# Side-chain swaps in a nanobody against ribosomal protein L38

The target was fungal (Dikarya) 60S ribosomal protein L38, a component of the large ribosomal subunit.

Target sequence: MPKEIRDIKEFIQIATRKDAKSARVKKTPPKVAGGKTVTKFKIRCSRYLYTLALDDAEKAEKLQQSLPPGLEVQELSASTKSKKK

Starting nanobody: QVQLVESGGGLVQAGDSLRLSCAASGRTSGTKMMAWFRQAPGKEREFVAAINLLLEITYYADSVRGRFTISKDNAKNTVNLRMNSLKSEDTAIYYCAAVNRVLGDGVGIAENYDYWGQGTQVTVSS

Structure prediction before any mutation:
Amino acid sequence: MPKEIRDIKEFIQIATRKDAKSARVKKTPPKVAGGKTVTKFKIRCSRYLYTLALDDAEKAEKLQQSLPPGLEVQELSASTKSKKK
Amino acid sequence: QVQLVESGGGLVQAGDSLRLSCAASGRTSGTKMMAWFRQAPGKEREFVAAINLLLEITYYADSVRGRFTISKDNAKNTVNLRMNSLKSEDTAIYYCAAVNRVLGDGVGIAENYDYWGQGTQVTVSS
Repeated sequence: MPKEIRDIKEFIQIATRKDAKSARVKKTPPKVAGGKTVTKFKIRCSRYLYTLALDDAEKAEKLQQSLPPGLEVQELSASTKSKKK
Repeated sequence: QVQLVESGGGLVQAGDSLRLSCAASGRTSGTKMMAWFRQAPGKEREFVAAINLLLEITYYADSVRGRFTISKDNAKNTVNLRMNSLKSEDTAIYYCAAVNRVLGDGVGIAENYDYWGQGTQVTVSS
């Protein structure tokens, strides 16, 4: 079941839990000029998929660097569009 | 590898403020967490405060929340503990600690920290 987290401190506590299995990081570029890239973090634990969205690129990069080294992290791209032939 | 040196301890009266500093040197680029612990005579080492150096997220023991502030200083390799409204029960040797990984719910566990300073004495008289 997904659970949305709004607090970076709480998200770090979840990411450092023994039952945290994997993480996904997805950056979504802005649709309009001057908009902000949104970085979504998802952490798979035993019961829940915890989700945090950040629109501060500096904080998002710092958070990604703070993820534990034993946590498997998959980076996803939102700019993967239609296939090109 | 990482050396920690505490300073700023001393004798003060109840109600006073005091500022402790912990200077880190050596191979500090990998350090992720720094913390303060304290130990009163005849008692076990007790967690006081910690900071995630990159995100500057702070953690406090309940006994000091609202009175003590941990912060990262202008030198980036220095962490401070500002102690306000000091009480006699704050009397202890204060130790700086550090570790090269991020801590969450284990932030208050002394065994999770790899590097320790020599300690600085804080004495609060009534």

Residues are numbered sequentially along each chain, without an antibody scheme. The site on the target comprised two helical stretches, Ile8 to Thr16 and Lys59 to Ser66, and the loop from Leu67 to Pro69. All structures and binding outcomes here were computed, not measured.

Each variant was made from the best design so far, called the parent, and compared with it. Swaps were carried forward only where stated.

## 1. Asp105→Tyr

Asp105, in the binder's CDR3 loop, only grazed target Gln13 and Thr16. For predicted binding, the swap was inconsequential. Tyrosine lay against target Gln13 and Arg17, but the added contact brought no clear gain.

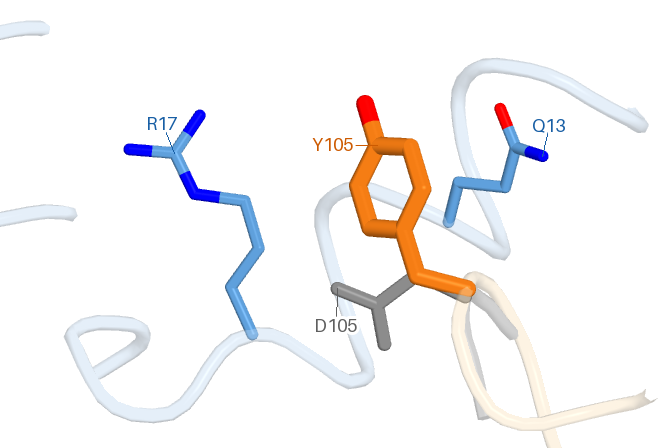
Asp105→Tyr with Gln13 and Arg17, showing the old side chain in gray, the new in orange and target residues in blue. Here and below, any dashes link polar atoms that lie close in one sampled model; only those that persist from model to model count as bonds in the text.

## 2. Leu55→Ser

Leu55, in CDR2, nestled against target Ile12, Lys62 and Leu63. The modelled complex bound far less tightly than the parent's. No reliable pose emerged, but small, polar serine probably could not cover this largely hydrophobic patch.

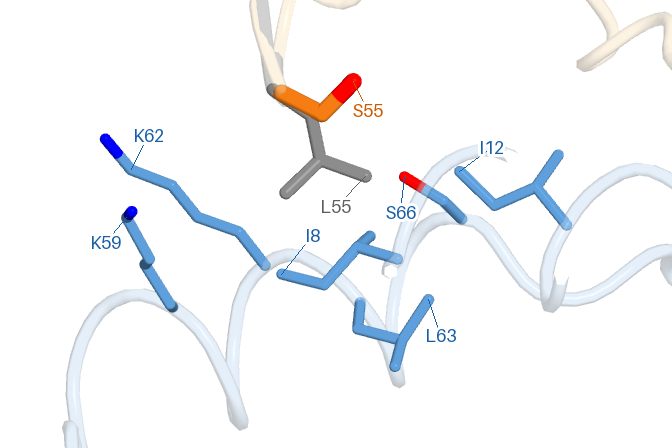
Leu55→Ser laid onto the parent's pose, with target Ile8, Ile12, Lys59, Lys62, Leu63 and Ser66.

## 3. Ile57→Thr and Asp105→Leu

Ile57, in CDR2, rested on target Ile8 and Lys9, while binder Asp105 brushed target Gln13 and Thr16. Binding was expected to be much weaker than the parent's. The variant could not be placed with confidence. Since position 105 had tolerated tyrosine, lost hydrophobic bulk at 57 was the likelier cause, though neither swap was tested alone.

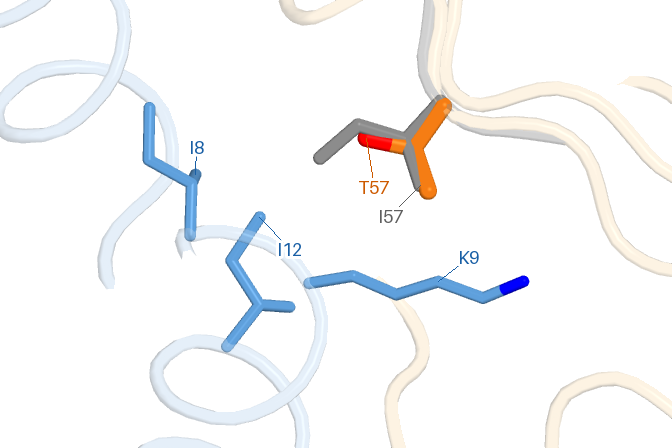
Ile57→Thr laid onto the parent's pose, with target Ile8, Lys9 and Ile12.

## 4. Tyr59→Glu

Tyr59, in CDR2, lay against target Lys9. The swap was predicted to be detrimental to binding, and the pose was uncertain. An aromatic ring can cover a lysine's hydrocarbon stem, and an opposite charge was apparently no substitute.

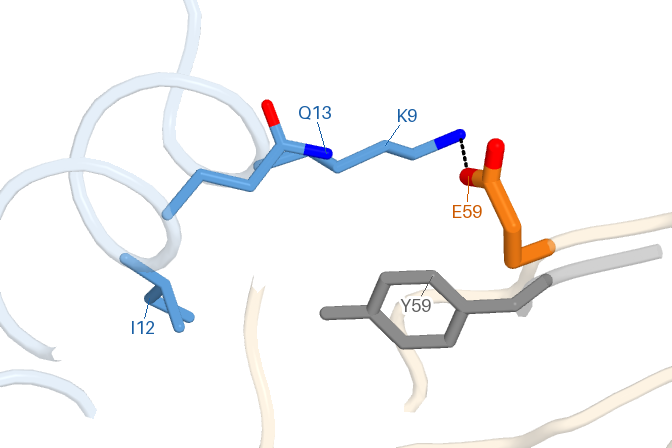
Tyr59→Glu with target Lys9, Ile12 and Gln13.

## 5. Asn52→Leu

Asn52, in CDR2, scarcely reached target Ile12 and Ser66. Computed binding strength was higher than the parent's, and this variant became the new parent. Leucine settled against target Ile12, which probably suited a hydrocarbon neighbour better than a polar amide of similar size.

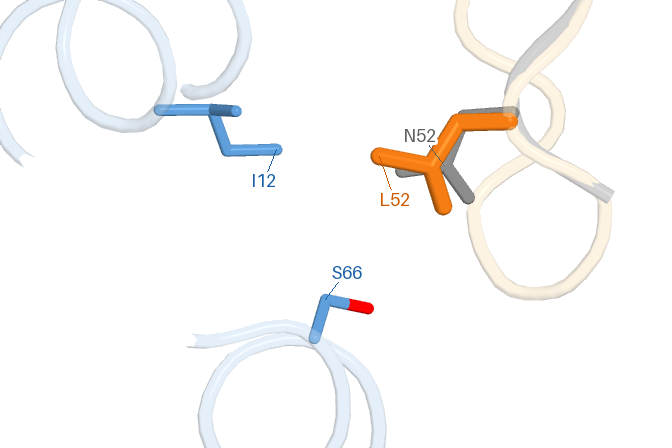
Asn52→Leu with target Ile12 and Ser66.

## 6. Val99→Thr and Gly104→Ser

In the new parent's CDR3, Val99 made no lasting target contact, and Gly104 only skimmed target Thr16. Predicted binding after the swaps was much stronger, and both were carried forward.

Ser104 fitted against target Gln13 and Thr16, while Thr99 still had no steady partner on the target. Elsewhere in the binder, Lys32 gained a hydrogen bond to the backbone of target Gln65, Leu55 gained contact with target Ile12 and Ser66, and Val102 lost its contact with that serine. Ser104 may have filled a gap, or either swap may have adjusted the loop's shape. Their contributions could not be separated.

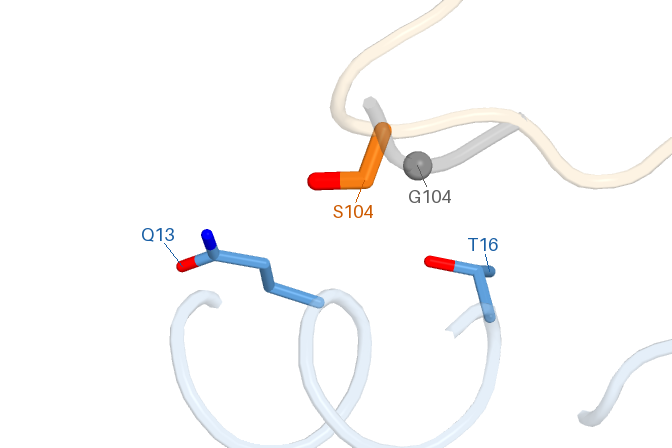
Gly104→Ser with target Gln13 and Thr16.

## 7. Ser104→Asp

Binder Ser104 sat against target Gln13 and Thr16. For modelled binding, the swap was very harmful. Aspartate touched the same residues, so the contacts did not explain the loss. One possibility was the cost of partly burying a charge without a positive partner.

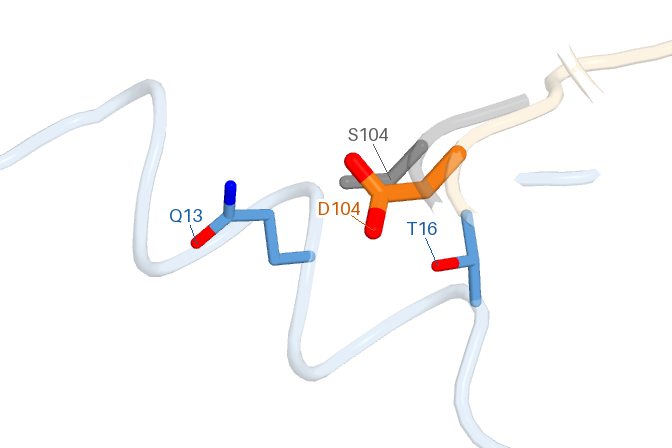
Ser104→Asp with target Gln13 and Thr16.

## 8. Tyr59→Phe

Binder Tyr59 leaned on target Lys9, and this swap removed only its hydroxyl. The complex was predicted to bind far less tightly than the parent's. Phenylalanine kept the lysine contact, so the hydroxyl seemed to matter in a way the contacts did not reveal.

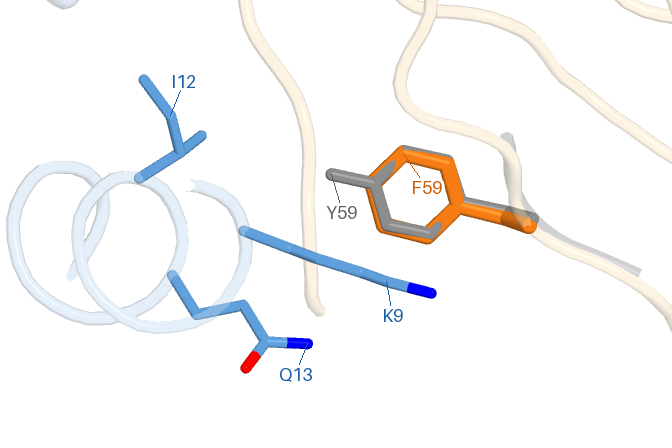
Tyr59→Phe with target Lys9, Ile12 and Gln13.

## 9. Lys32→Ser and Ser104→Thr

Lys32, in CDR1, hydrogen-bonded to the backbone of target Gln65, and binder Ser104 touched target Gln13 and Thr16. Expected binding was much weaker than the parent's.

Ser32 made no steady target contact. Thr104 kept both neighbours, reached target Ile12 and hydrogen-bonded to target Thr16. Losing the lysine's bond may have outweighed these gains, or threonine's extra methyl may have strained the fit.

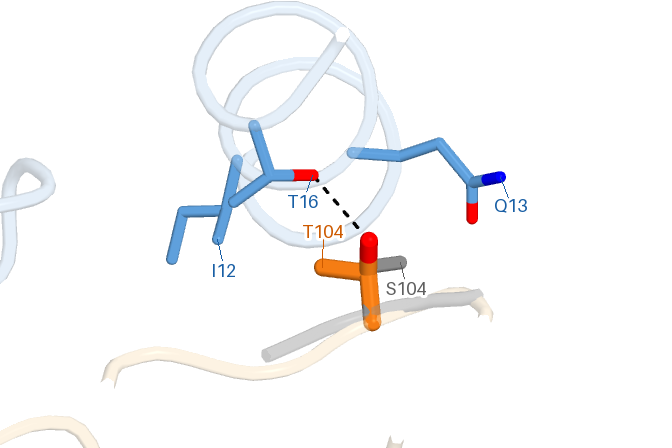
Ser104→Thr with target Ile12, Gln13 and Thr16.

## 10. Leu55→Arg

Binder Leu55 now lay among target Ile8, Ile12, Lys62, Leu63 and Ser66. The swap was predicted to be highly detrimental, and no dependable pose was found. Together with the serine result, this suggested a hydrophobic hollow that suited neither a small polar group nor a long charged one.

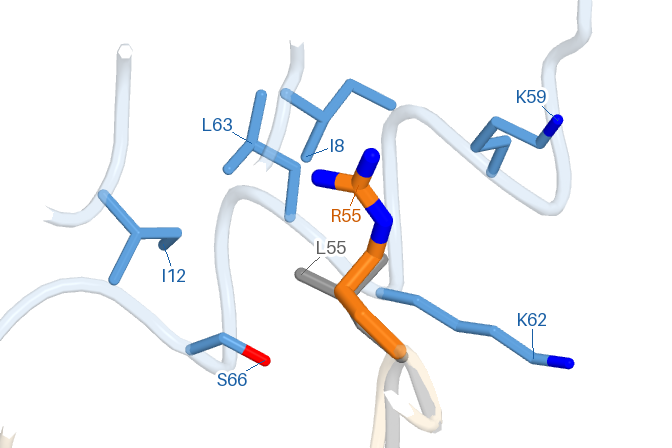
Leu55→Arg laid onto the parent's pose, with target Ile8, Ile12, Lys59, Lys62, Leu63 and Ser66.

## 11. Glu56→Asp and Thr58→Leu

In CDR2, Glu56 had no persistent target contact, and Thr58 made a backbone hydrogen bond to target Lys9. Modelled binding strength was lower than the parent's. The contacts were unchanged and offered no explanation, though either swap might have altered the loop's preferred shape.

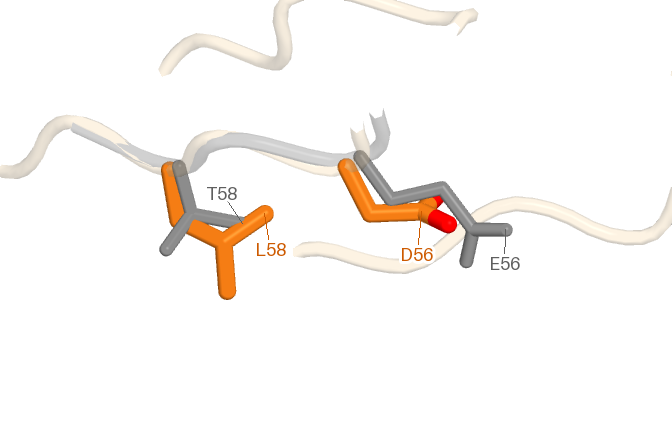
Thr58→Leu and Glu56→Asp, with no target residue close enough to draw.

## 12. Ile57→Leu and Thr58→Lys

Binder Ile57 touched target Ile8 and Lys9, and binder Thr58 made its backbone bond to that lysine. Computed binding after the swaps was about the same, so the parent stayed.

Leu57 kept target Lys9 and traded target Ile8 for Ile12, while Lys58 preserved the bond. Leucine plausibly supplied similar hydrophobic bulk, and a backbone bond can survive a change of side chain.

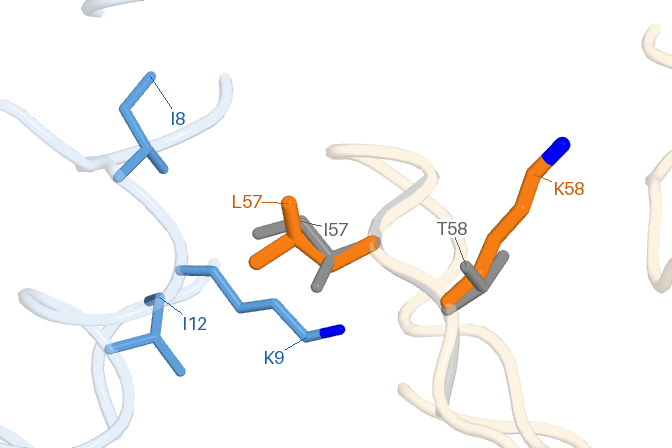
Ile57→Leu and Thr58→Lys with target Ile8, Lys9 and Ile12.

## 13. Ile57→Ser and Leu103→Pro

Binder Ile57 rested on target Ile8 and Lys9, while Leu103, in CDR3, grazed target Thr16. For predicted binding, the pair was very harmful, and the pose was left unresolved. Serine may have given up hydrophobic packing, proline may have distorted CDR3, or both.

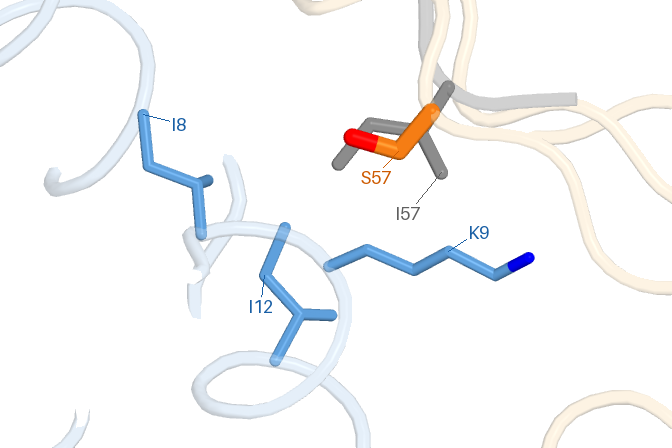
Ile57→Ser with target Ile8, Lys9 and Ile12.

## 14. Leu52→Tyr

Binder Leu52 pressed against target Ile12. The modelled complex bound far less tightly than the parent's and had no trustworthy pose. Tyrosine was probably too bulky for a space that accommodated asparagine and leucine.

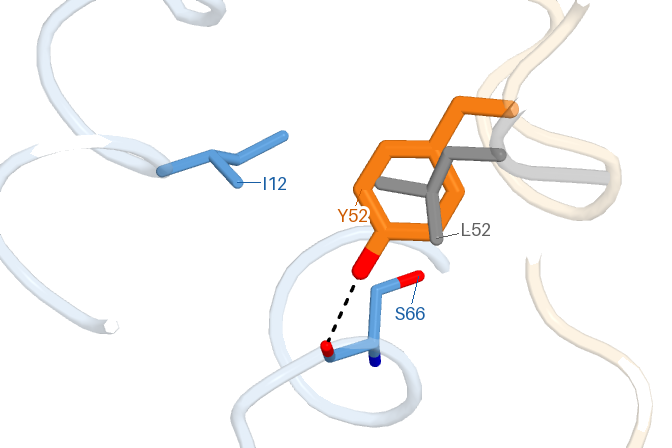
Leu52→Tyr with target Ile12 and Ser66.

## 15. Ile57→Met and Ser104→Asn

Binder Ile57 contacted target Ile8 and Lys9, and binder Ser104 contacted target Gln13 and Thr16. Binding was expected to be much weaker than the parent's. On the target, Met57 retained only Lys9 and Asn104 only Gln13. Both longer side chains seemed to fit less well, but neither could be blamed alone.

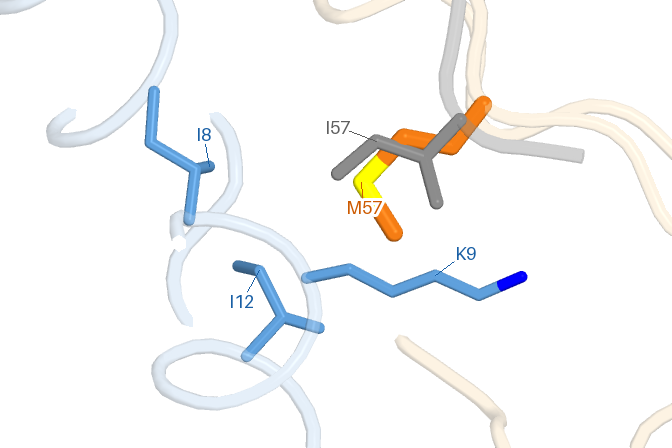
Ile57→Met with target Ile8, Lys9 and Ile12.

## 16. Leu54→Tyr

Leu54, in CDR2, lay across target Lys62 and Gln65. Computed binding strength was lower than the parent's. Tyrosine kept only the glutamine contact, perhaps because its rigid ring could not follow the lysine's stem as leucine had.

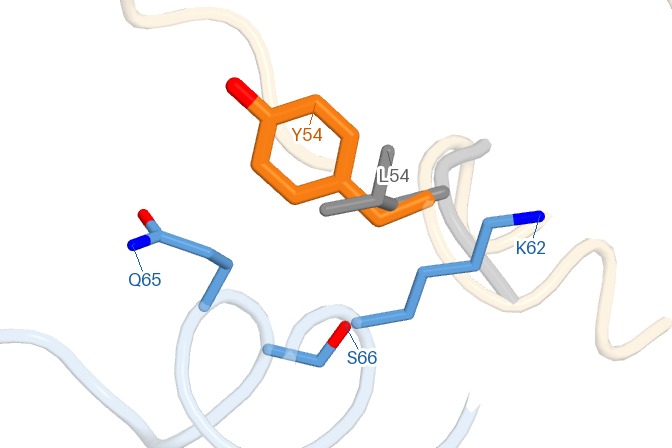
Leu54→Tyr with target Lys62, Gln65 and Ser66.

## 17. Tyr59→Glu

This swap recurred in the current parent, where Tyr59 still rested on target Lys9. Predicted binding afterwards was much weaker. Glutamate formed a salt bridge with that lysine, but such pairs compete with water, and this one apparently did not repay the loss of tyrosine.

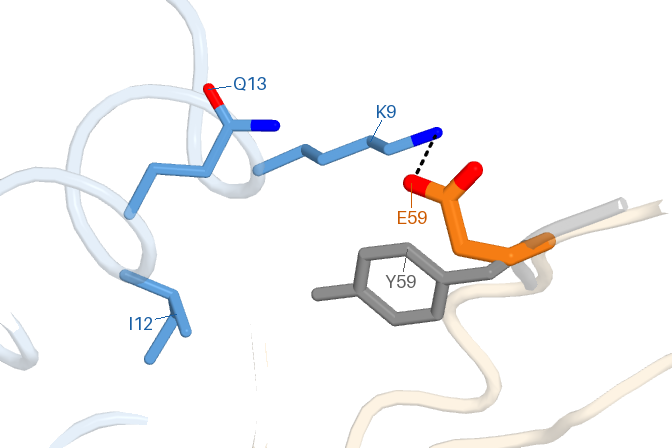
Tyr59→Glu with target Lys9, Ile12 and Gln13.

## The final design and what the target favored

The best design was variant 6, carrying Asn52→Leu, Val99→Thr and Gly104→Ser. It was predicted to bind far better than the starting nanobody, through a confidently modelled interface.

Final sequence: QVQLVESGGGLVQAGDSLRLSCAASGRTSGTKMMAWFRQAPGKEREFVAAILLLLEITYYADSVRGRFTISKDNAKNTVNLRMNSLKSEDTAIYYCAATNRVLSDGVGIAENYDYWGQGTQVTVSS

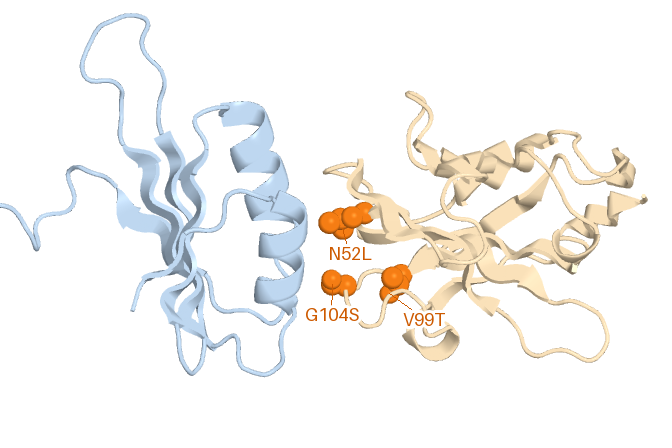
The final complex, with the target in pale blue, the binder in pale orange and side chains that differ from the start as orange spheres.

The predictions favored branched, medium-sized hydrophobic side chains in CDR2. Leu55 bridged the target's two helical stretches, Leu52 met target Ile12, and Leu54 covered target Lys62 and Gln65. Position 57 suited isoleucine, with leucine tolerated alongside Lys58. Against target Lys9, they favored tyrosine at binder position 59, next to a backbone hydrogen bond from position 58.

Around this core, the favored binder placed small, neutral Ser104 against target Gln13 and Thr16, and long Lys32 within reach of the backbone of target Gln65. Its Val102 touched target Pro68, and its Asp105 hydrogen-bonded to target Gln13.

The predictions argued against polar or charged side chains at binder position 55, bulky rings at 52 and 54, and a negative charge at 104. Paired swaps also cast doubt on small polar residues at 57 and larger ones at 104. At 59, neither the bare ring nor a salt bridge could stand in for tyrosine.